# Fitting a nanobody to a bacterial histidine kinase

This site on a bacterial histidine kinase poses a mixed chemical problem. Its helices and loops expose hydrophobic side chains among acids and lysines, so a binder must cover an oily surface without stranding the neighboring charges. All structures and binding effects described here are computed predictions, not measurements.

Target sequence: MKGRLLIVEDEPGIRNLLAQLFRAEGYETDVAVDGEEAIVYLQEAVYDLLLMDVNMPGRTGIEVLRHQDRIGRRVRTILMTALGEKEAMEEAKRLGVVAFFGKPFDIFELKKEVTVQISHDVSG

Starting nanobody: QLQLVESGGGLVQPGGSLRLSCAASGFPFSTLSMAWVRQPHGKGLEYIATISDDGRDTYYSDSVKGRFTISRDNAKNTLYLQMNSLKPEDTAMYYCARLIISAYGVKVYKGQGTQVTVSS

Predicted complex (target, then binder):
């Protein structure tokens, strides 16, 4: 098993495509439809990498990361959104974000980044 | 002018094989990932296979895994799909495409398509 991923995305088409892609790549992959469901998954399992949209109804992606930081359970994260402000990007990095993919983006560029981040995580 | 032109479709019996081609022009094909998607009559688009720019990474949907093989020839700007063990449920219009994740969902840039019909 290459690693364990949590994908957090409220748009069903994107969520389904990402899950299909990474499962076929050999990742153990769970999906959450919003930030509240994401927190439940993060409480119940350890993930090597979180792929998360920031712009979700209710609890945003940044709010998920702040919650995890407050309870001492940061997780390496790729954010699937554009952060236009330098301060927001700096906070995201402090909270464990290792890469940003502002929409629109090519799905294979995300796949490449997941491979890089899992290789580093598994090795170290 | 950006063009994607699919070819190689046709009528084939169950269990048969077909090889689809996609001629690309008007953009830097060799620097971009490419995909095959299909659309059965009266249904939505189904993502079936993707290949990275250098051809080293591939992904297949569960519906075609083990039966279809995506490949590319960057010197000829051509994308291929080898389809083996064809089933009636593979009947669809087939498109080569680029897949972009947008704020609104998955955006598909595709050609005109080539029809594949699997029937006895």

Numbering is sequential along each chain, and residues belong to the binder unless marked as the target's. At the start, I100, I101 and V106 of CDR3, the third binding loop, cover a patch that includes target I14, L17, P104 and F105. D53, D57 and R98 form salt bridges with target K112, K111 and D106, respectively.

## T50→E/G105→P

What happens with glutamate at the edge of CDR2 and proline in CDR3? The variant greatly underperforms the start in silico. T50 rested against target F108 and G105 grazed target E11 and I14, but now no reliable complex is predicted. Charge beside an aromatic ring or a stiffened loop could be responsible. The start remains the running best.

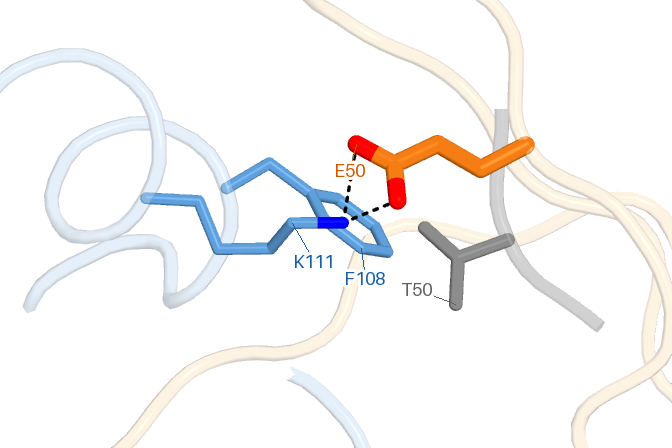
T50→E near target F108 and K111, with the old side chain gray, the new one orange and target residues blue. In every panel, a dashed line is a polar contact in that particular model; the description keeps to bonds found in a majority of the models.

## L99→N/I100→K

How do asparagine and lysine fare early in CDR3? They underperform by a wide margin in silico and are dropped. I100 lay along target P104, F105 and D106, with L99 at the fringe. The variant has no dependable placement, perhaps because polar side chains are costly to bury here.

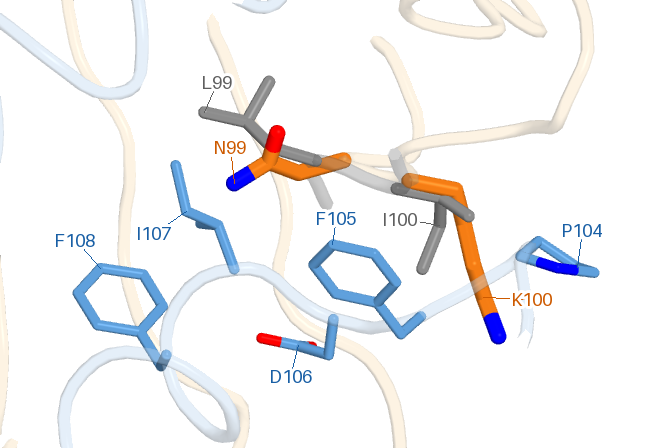
L99→N/I100→K beside target residues P104 through F108.

## Y59→F/V106→F

What if Y59, just past CDR2, and V106 both become phenylalanine? In silico, the pair underperforms and is set aside. Y59 covered target Q20, L21 and A24, and V106 met target I14 and L17. The new arrangement is uncertain, leaving both the missing hydroxyl and the added bulk as possible causes.

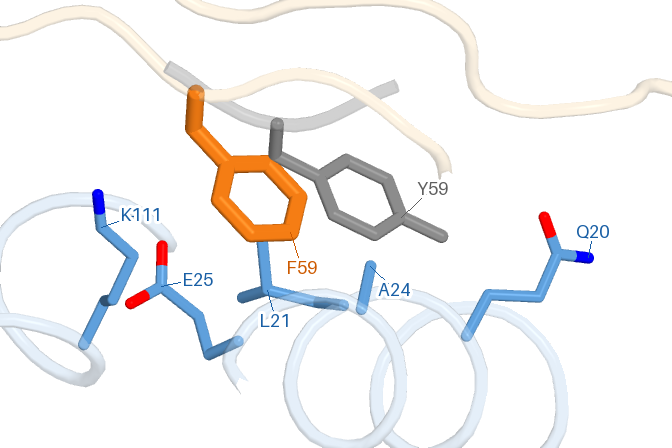
Y59→F near target Q20, L21, A24 and E25.

## D53→G/Y59→R

What comes of trading a CDR2 aspartate for glycine and Y59 for arginine? The variant roughly ties with the running best in silico and is not adopted. G53 gives up the salt bridge to target K112. R59 exchanges the tyrosine's packing for a bridge to target E25, but also approaches the positive target K2. Gains and losses may cancel.

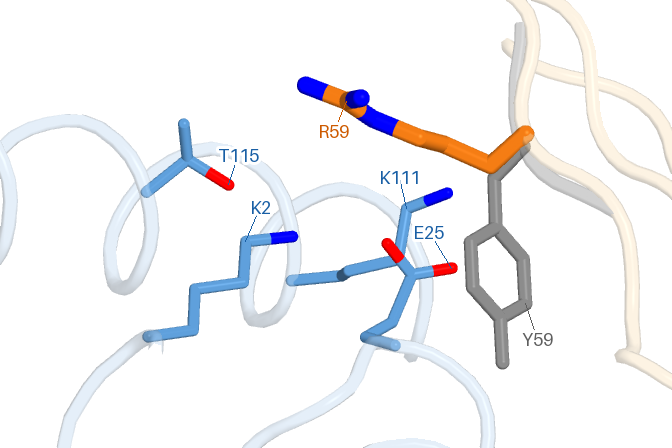
Y59→R near target K2, E25 and K111, with the old binder laid onto the new pose.

## I100→L/S102→G

How does CDR3 respond to leucine at 100 and glycine at 102? This variant outperforms the start in silico and becomes the running best. L100 keeps target P104 and D106, though not F105 in this model, while G102 skims the surface as serine did. No added contact explains the gain.

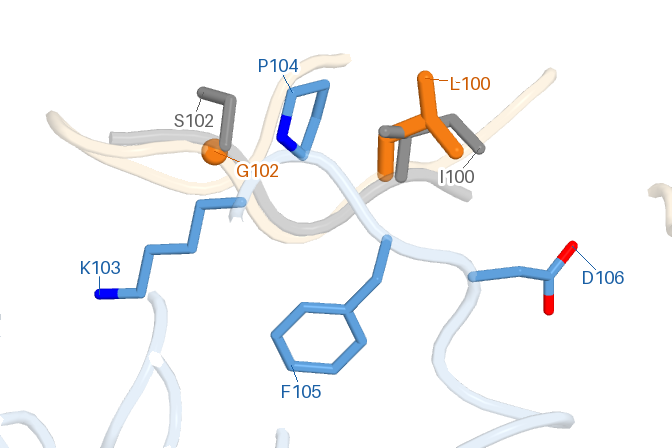
I100→L/S102→G beside target K103, P104, F105 and D106.

## T58→S/G102→S

What do serines at 58, in CDR2, and at 102 do? Together they underperform in silico, so neither is kept. Position 58 loses its faint touch on target E25 and F108, and the contacts at 102 are unchanged. Elsewhere, L99 gains target I107, but D57 loses its bridge to target K111 and Y59 lets go of target Q20, suggesting a shifted fit.

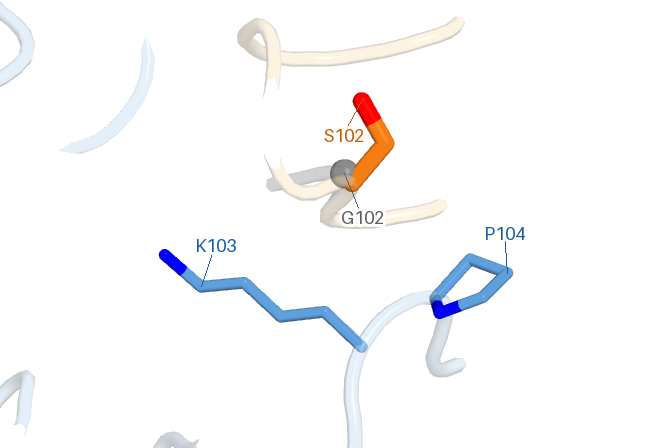
G102→S near target K103 and P104.

## P28→T/V106→I

What follows from threonine in CDR1 and isoleucine at 106? The pair outperforms the running best in silico and is carried forward. Position 28 makes no lasting contact either way. I106 retains target I14 and L17 and also reaches target G13, although Y59 loses a hydrogen bond to target Q20. The extra carbon plausibly fills space over the glycine, but its effect is not isolated.

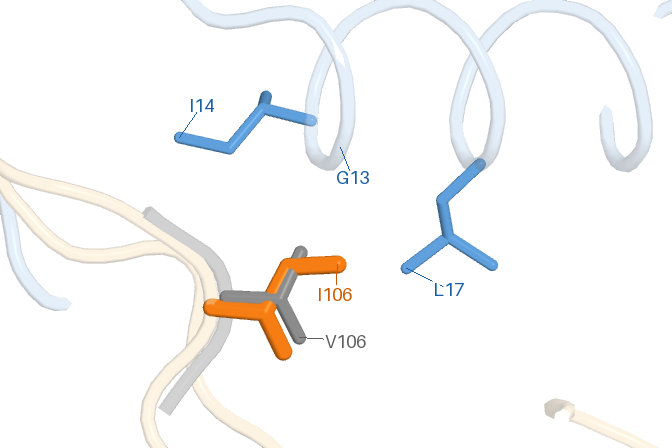
V106→I beside target G13, I14 and L17.

## G105→S/K107→P

How do serine and proline fare late in CDR3? The variant underperforms sharply in silico and is discarded. G105 only brushed target E11 and I14, and K107 target P104, yet the complex can no longer be modelled with confidence. Both substitutions restrict the backbone, which may distort the loop.

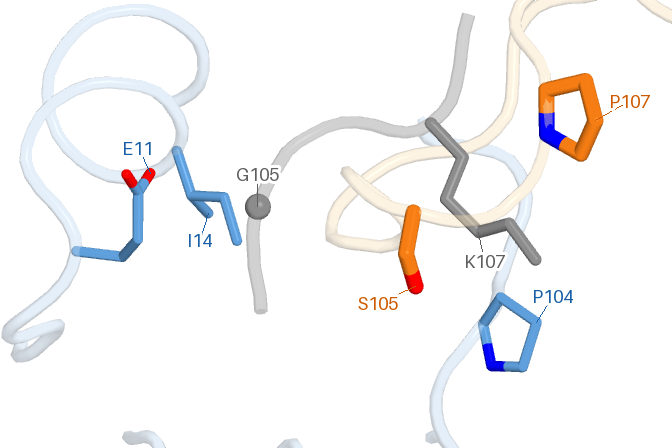
G105→S/K107→P near target E11, I14 and P104, with the variant laid onto the earlier design's pose.

## Y59→V/G102→Q

What about valine at 59 with glutamine at 102? In silico, this combination greatly underperforms, and the running best stands. V59 keeps target L21 and swaps target A24 for F108. Q102 gains nothing over glycine, while L100 loses target P104, F105 and D106. Either the shorter residue at 59 or the longer one at 102 could unseat the loop.

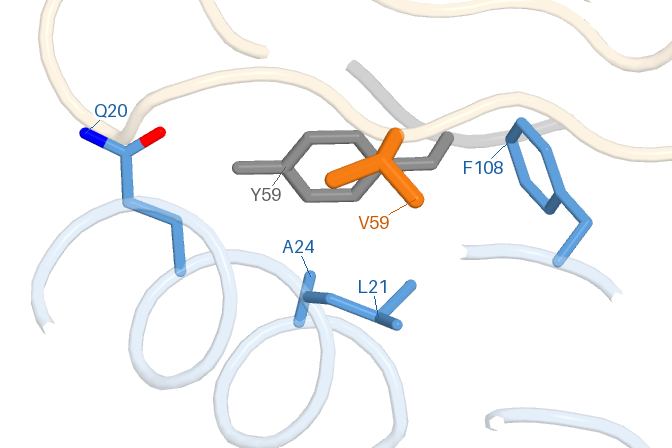
Y59→V near target Q20, L21, A24 and F108.

## A103→S/K107→L

What changes with serine at 103 and leucine at 107 in CDR3? The variant outperforms the running best in silico and replaces it. S103 still grazes target K103 but no longer target A82. L107 settles against target P104, which lysine hardly reached. A nonpolar side chain suits the proline ring, though the serine may also contribute.

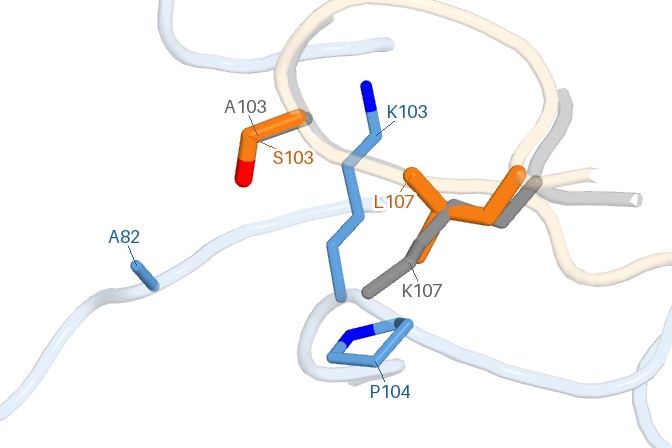
A103→S/K107→L near target A82, K103 and P104.

## I51→F

How does CDR2 take a phenylalanine at 51? It underperforms heavily in silico, so isoleucine stays. The slight contact with target F108 disappears, and Y59 loses both target F108 and a hydrogen bond to target E25. D53 gains a bridge to target K112 but nears the acidic target E109. Position 51 usually faces into the nanobody's core, so a ring there may displace the loop.

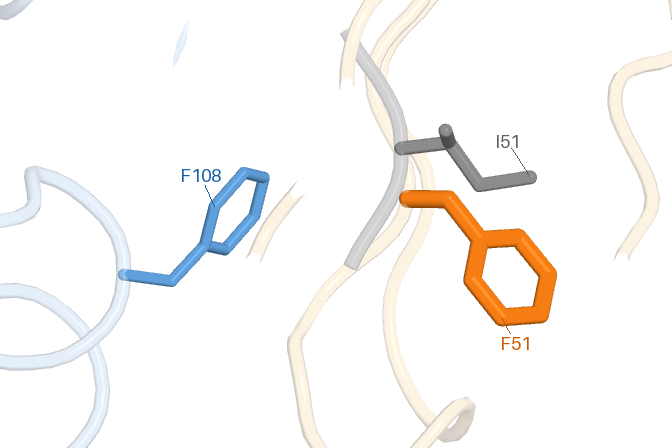
I51→F with target F108.

## D57→N/Y104→T

What results from asparagine at 57 and threonine at 104? The pair underperforms by far in silico and is not retained. D57 leaned on target F108 and paired its charge with target K111, whereas N57 offers that lysine only a hydrogen bond. Position 104 still just touches target E11, and Y59 stops packing against target E25. Losing the charge pair is a plausible cause, but so is losing the ring at 104.

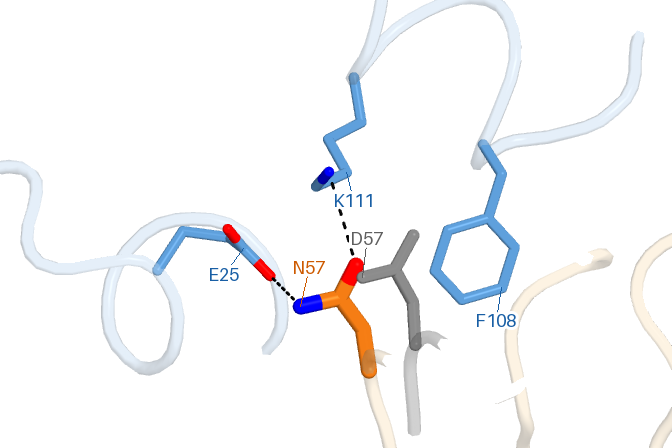
D57→N near target E25, F108 and K111.

## T58→S

What does serine at 58 do alone? It outperforms the running best in silico and is kept. Neither residue holds a steady target contact, and D57 stops leaning on target F108, so the contacts do not explain the gain. The result points to G102→S as the liability in the earlier pair, although the surrounding sequence has since changed.

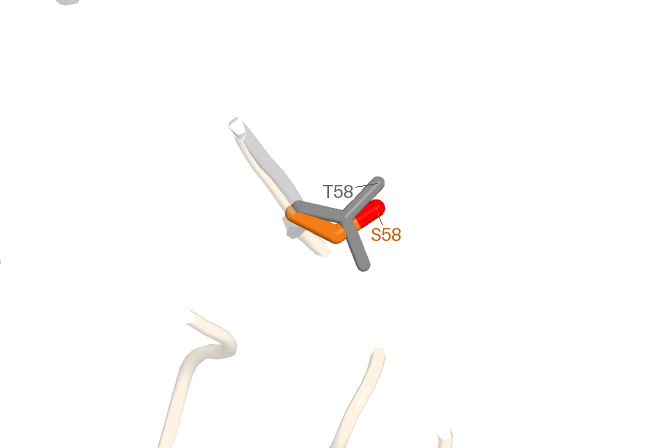
T58→S, with no target residue close enough to be drawn.

## S52→T

What does threonine's extra methyl group do at 52 in CDR2? The variant underperforms steeply in silico, and serine is retained. Both residues sit against target F108. With threonine, D57 moves clear of the like-charged target E25, but R98 loses its bridge to target D106. The branch may nudge the nanobody out of position.

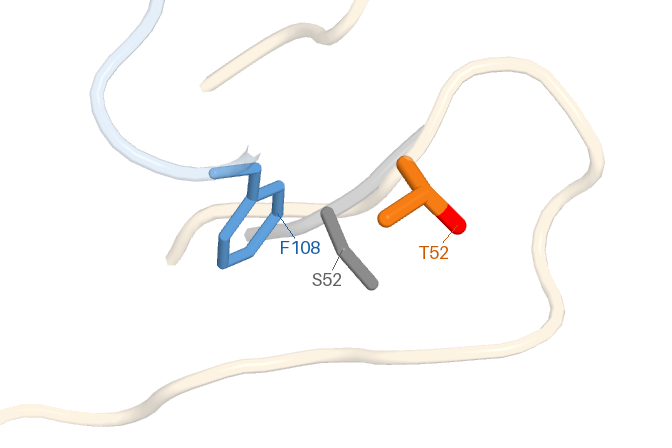
S52→T beside target F108.

## L100→K/I106→V

How does lysine at 100 fare with valine restored at 106? In silico, the variant greatly underperforms and is rejected. K100 keeps target P104 and F105 but loses target D106, despite its opposite charge, and V106 falls short of target G13. The bridge from R98 to target D106 also goes, as does Y59's contact with target K111. Lysine may disturb the nearby arginine, though the shorter valine could share the blame.

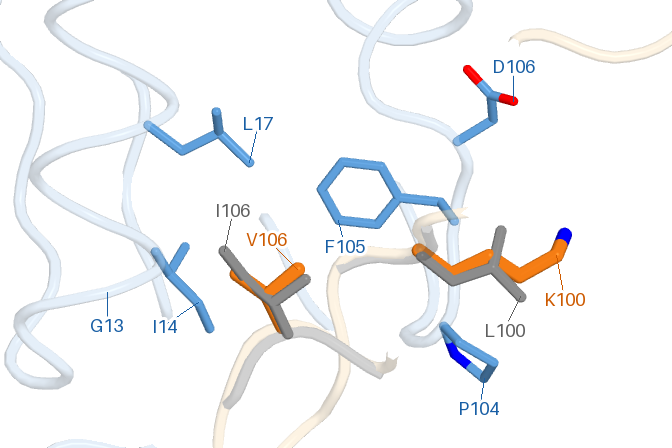
L100→K/I106→V near target G13, I14, L17, P104, F105 and D106.

## The resulting design

The best design overall carries P28→T/T58→S/I100→L/S102→G/A103→S/V106→I/K107→L. It far outperforms the start in silico, and its interface is predicted with confidence.

Final nanobody: QLQLVESGGGLVQPGGSLRLSCAASGFTFSTLSMAWVRQPHGKGLEYIATISDDGRDSYYSDSVKGRFTISRDNAKNTLYLQMNSLKPEDTAMYYCARLLIGSYGILVYKGQGTQVTVSS

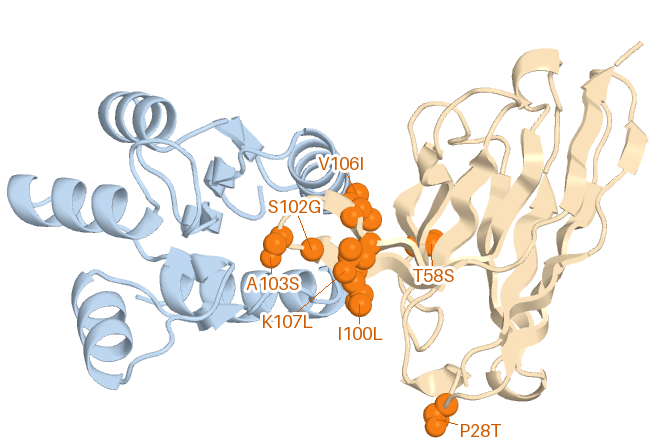
The whole final complex, with the target pale blue, the binder pale orange and side chains that differ from the start as orange spheres.

## What this target wants from a binder

The predictions favor aliphatic side chains across CDR3: L100 and L107 against target P104, and I106 over target G13, I14 and L17. I101, never varied, meets target I14, F105 and I107 and makes a backbone hydrogen bond to target F105.

Around target F108, the models favor small residues, namely S33, T50 and S52. Tyrosine at 59 spans target L21, A24, F108 and K111 and hydrogen-bonds to target E25, while Y47 adds contact with target L17. Two charge pairs complete the predicted interface: D57 with target K111, and R98 with target D106, which also hydrogen-bonds to S33.

Single substitutions argue against added bulk at 51 and 52. Less certainly, because they come in pairs, the predictions also disfavor charge at 50 or 100, a neutral residue at 57, and replacing the glycines at 102 and 105.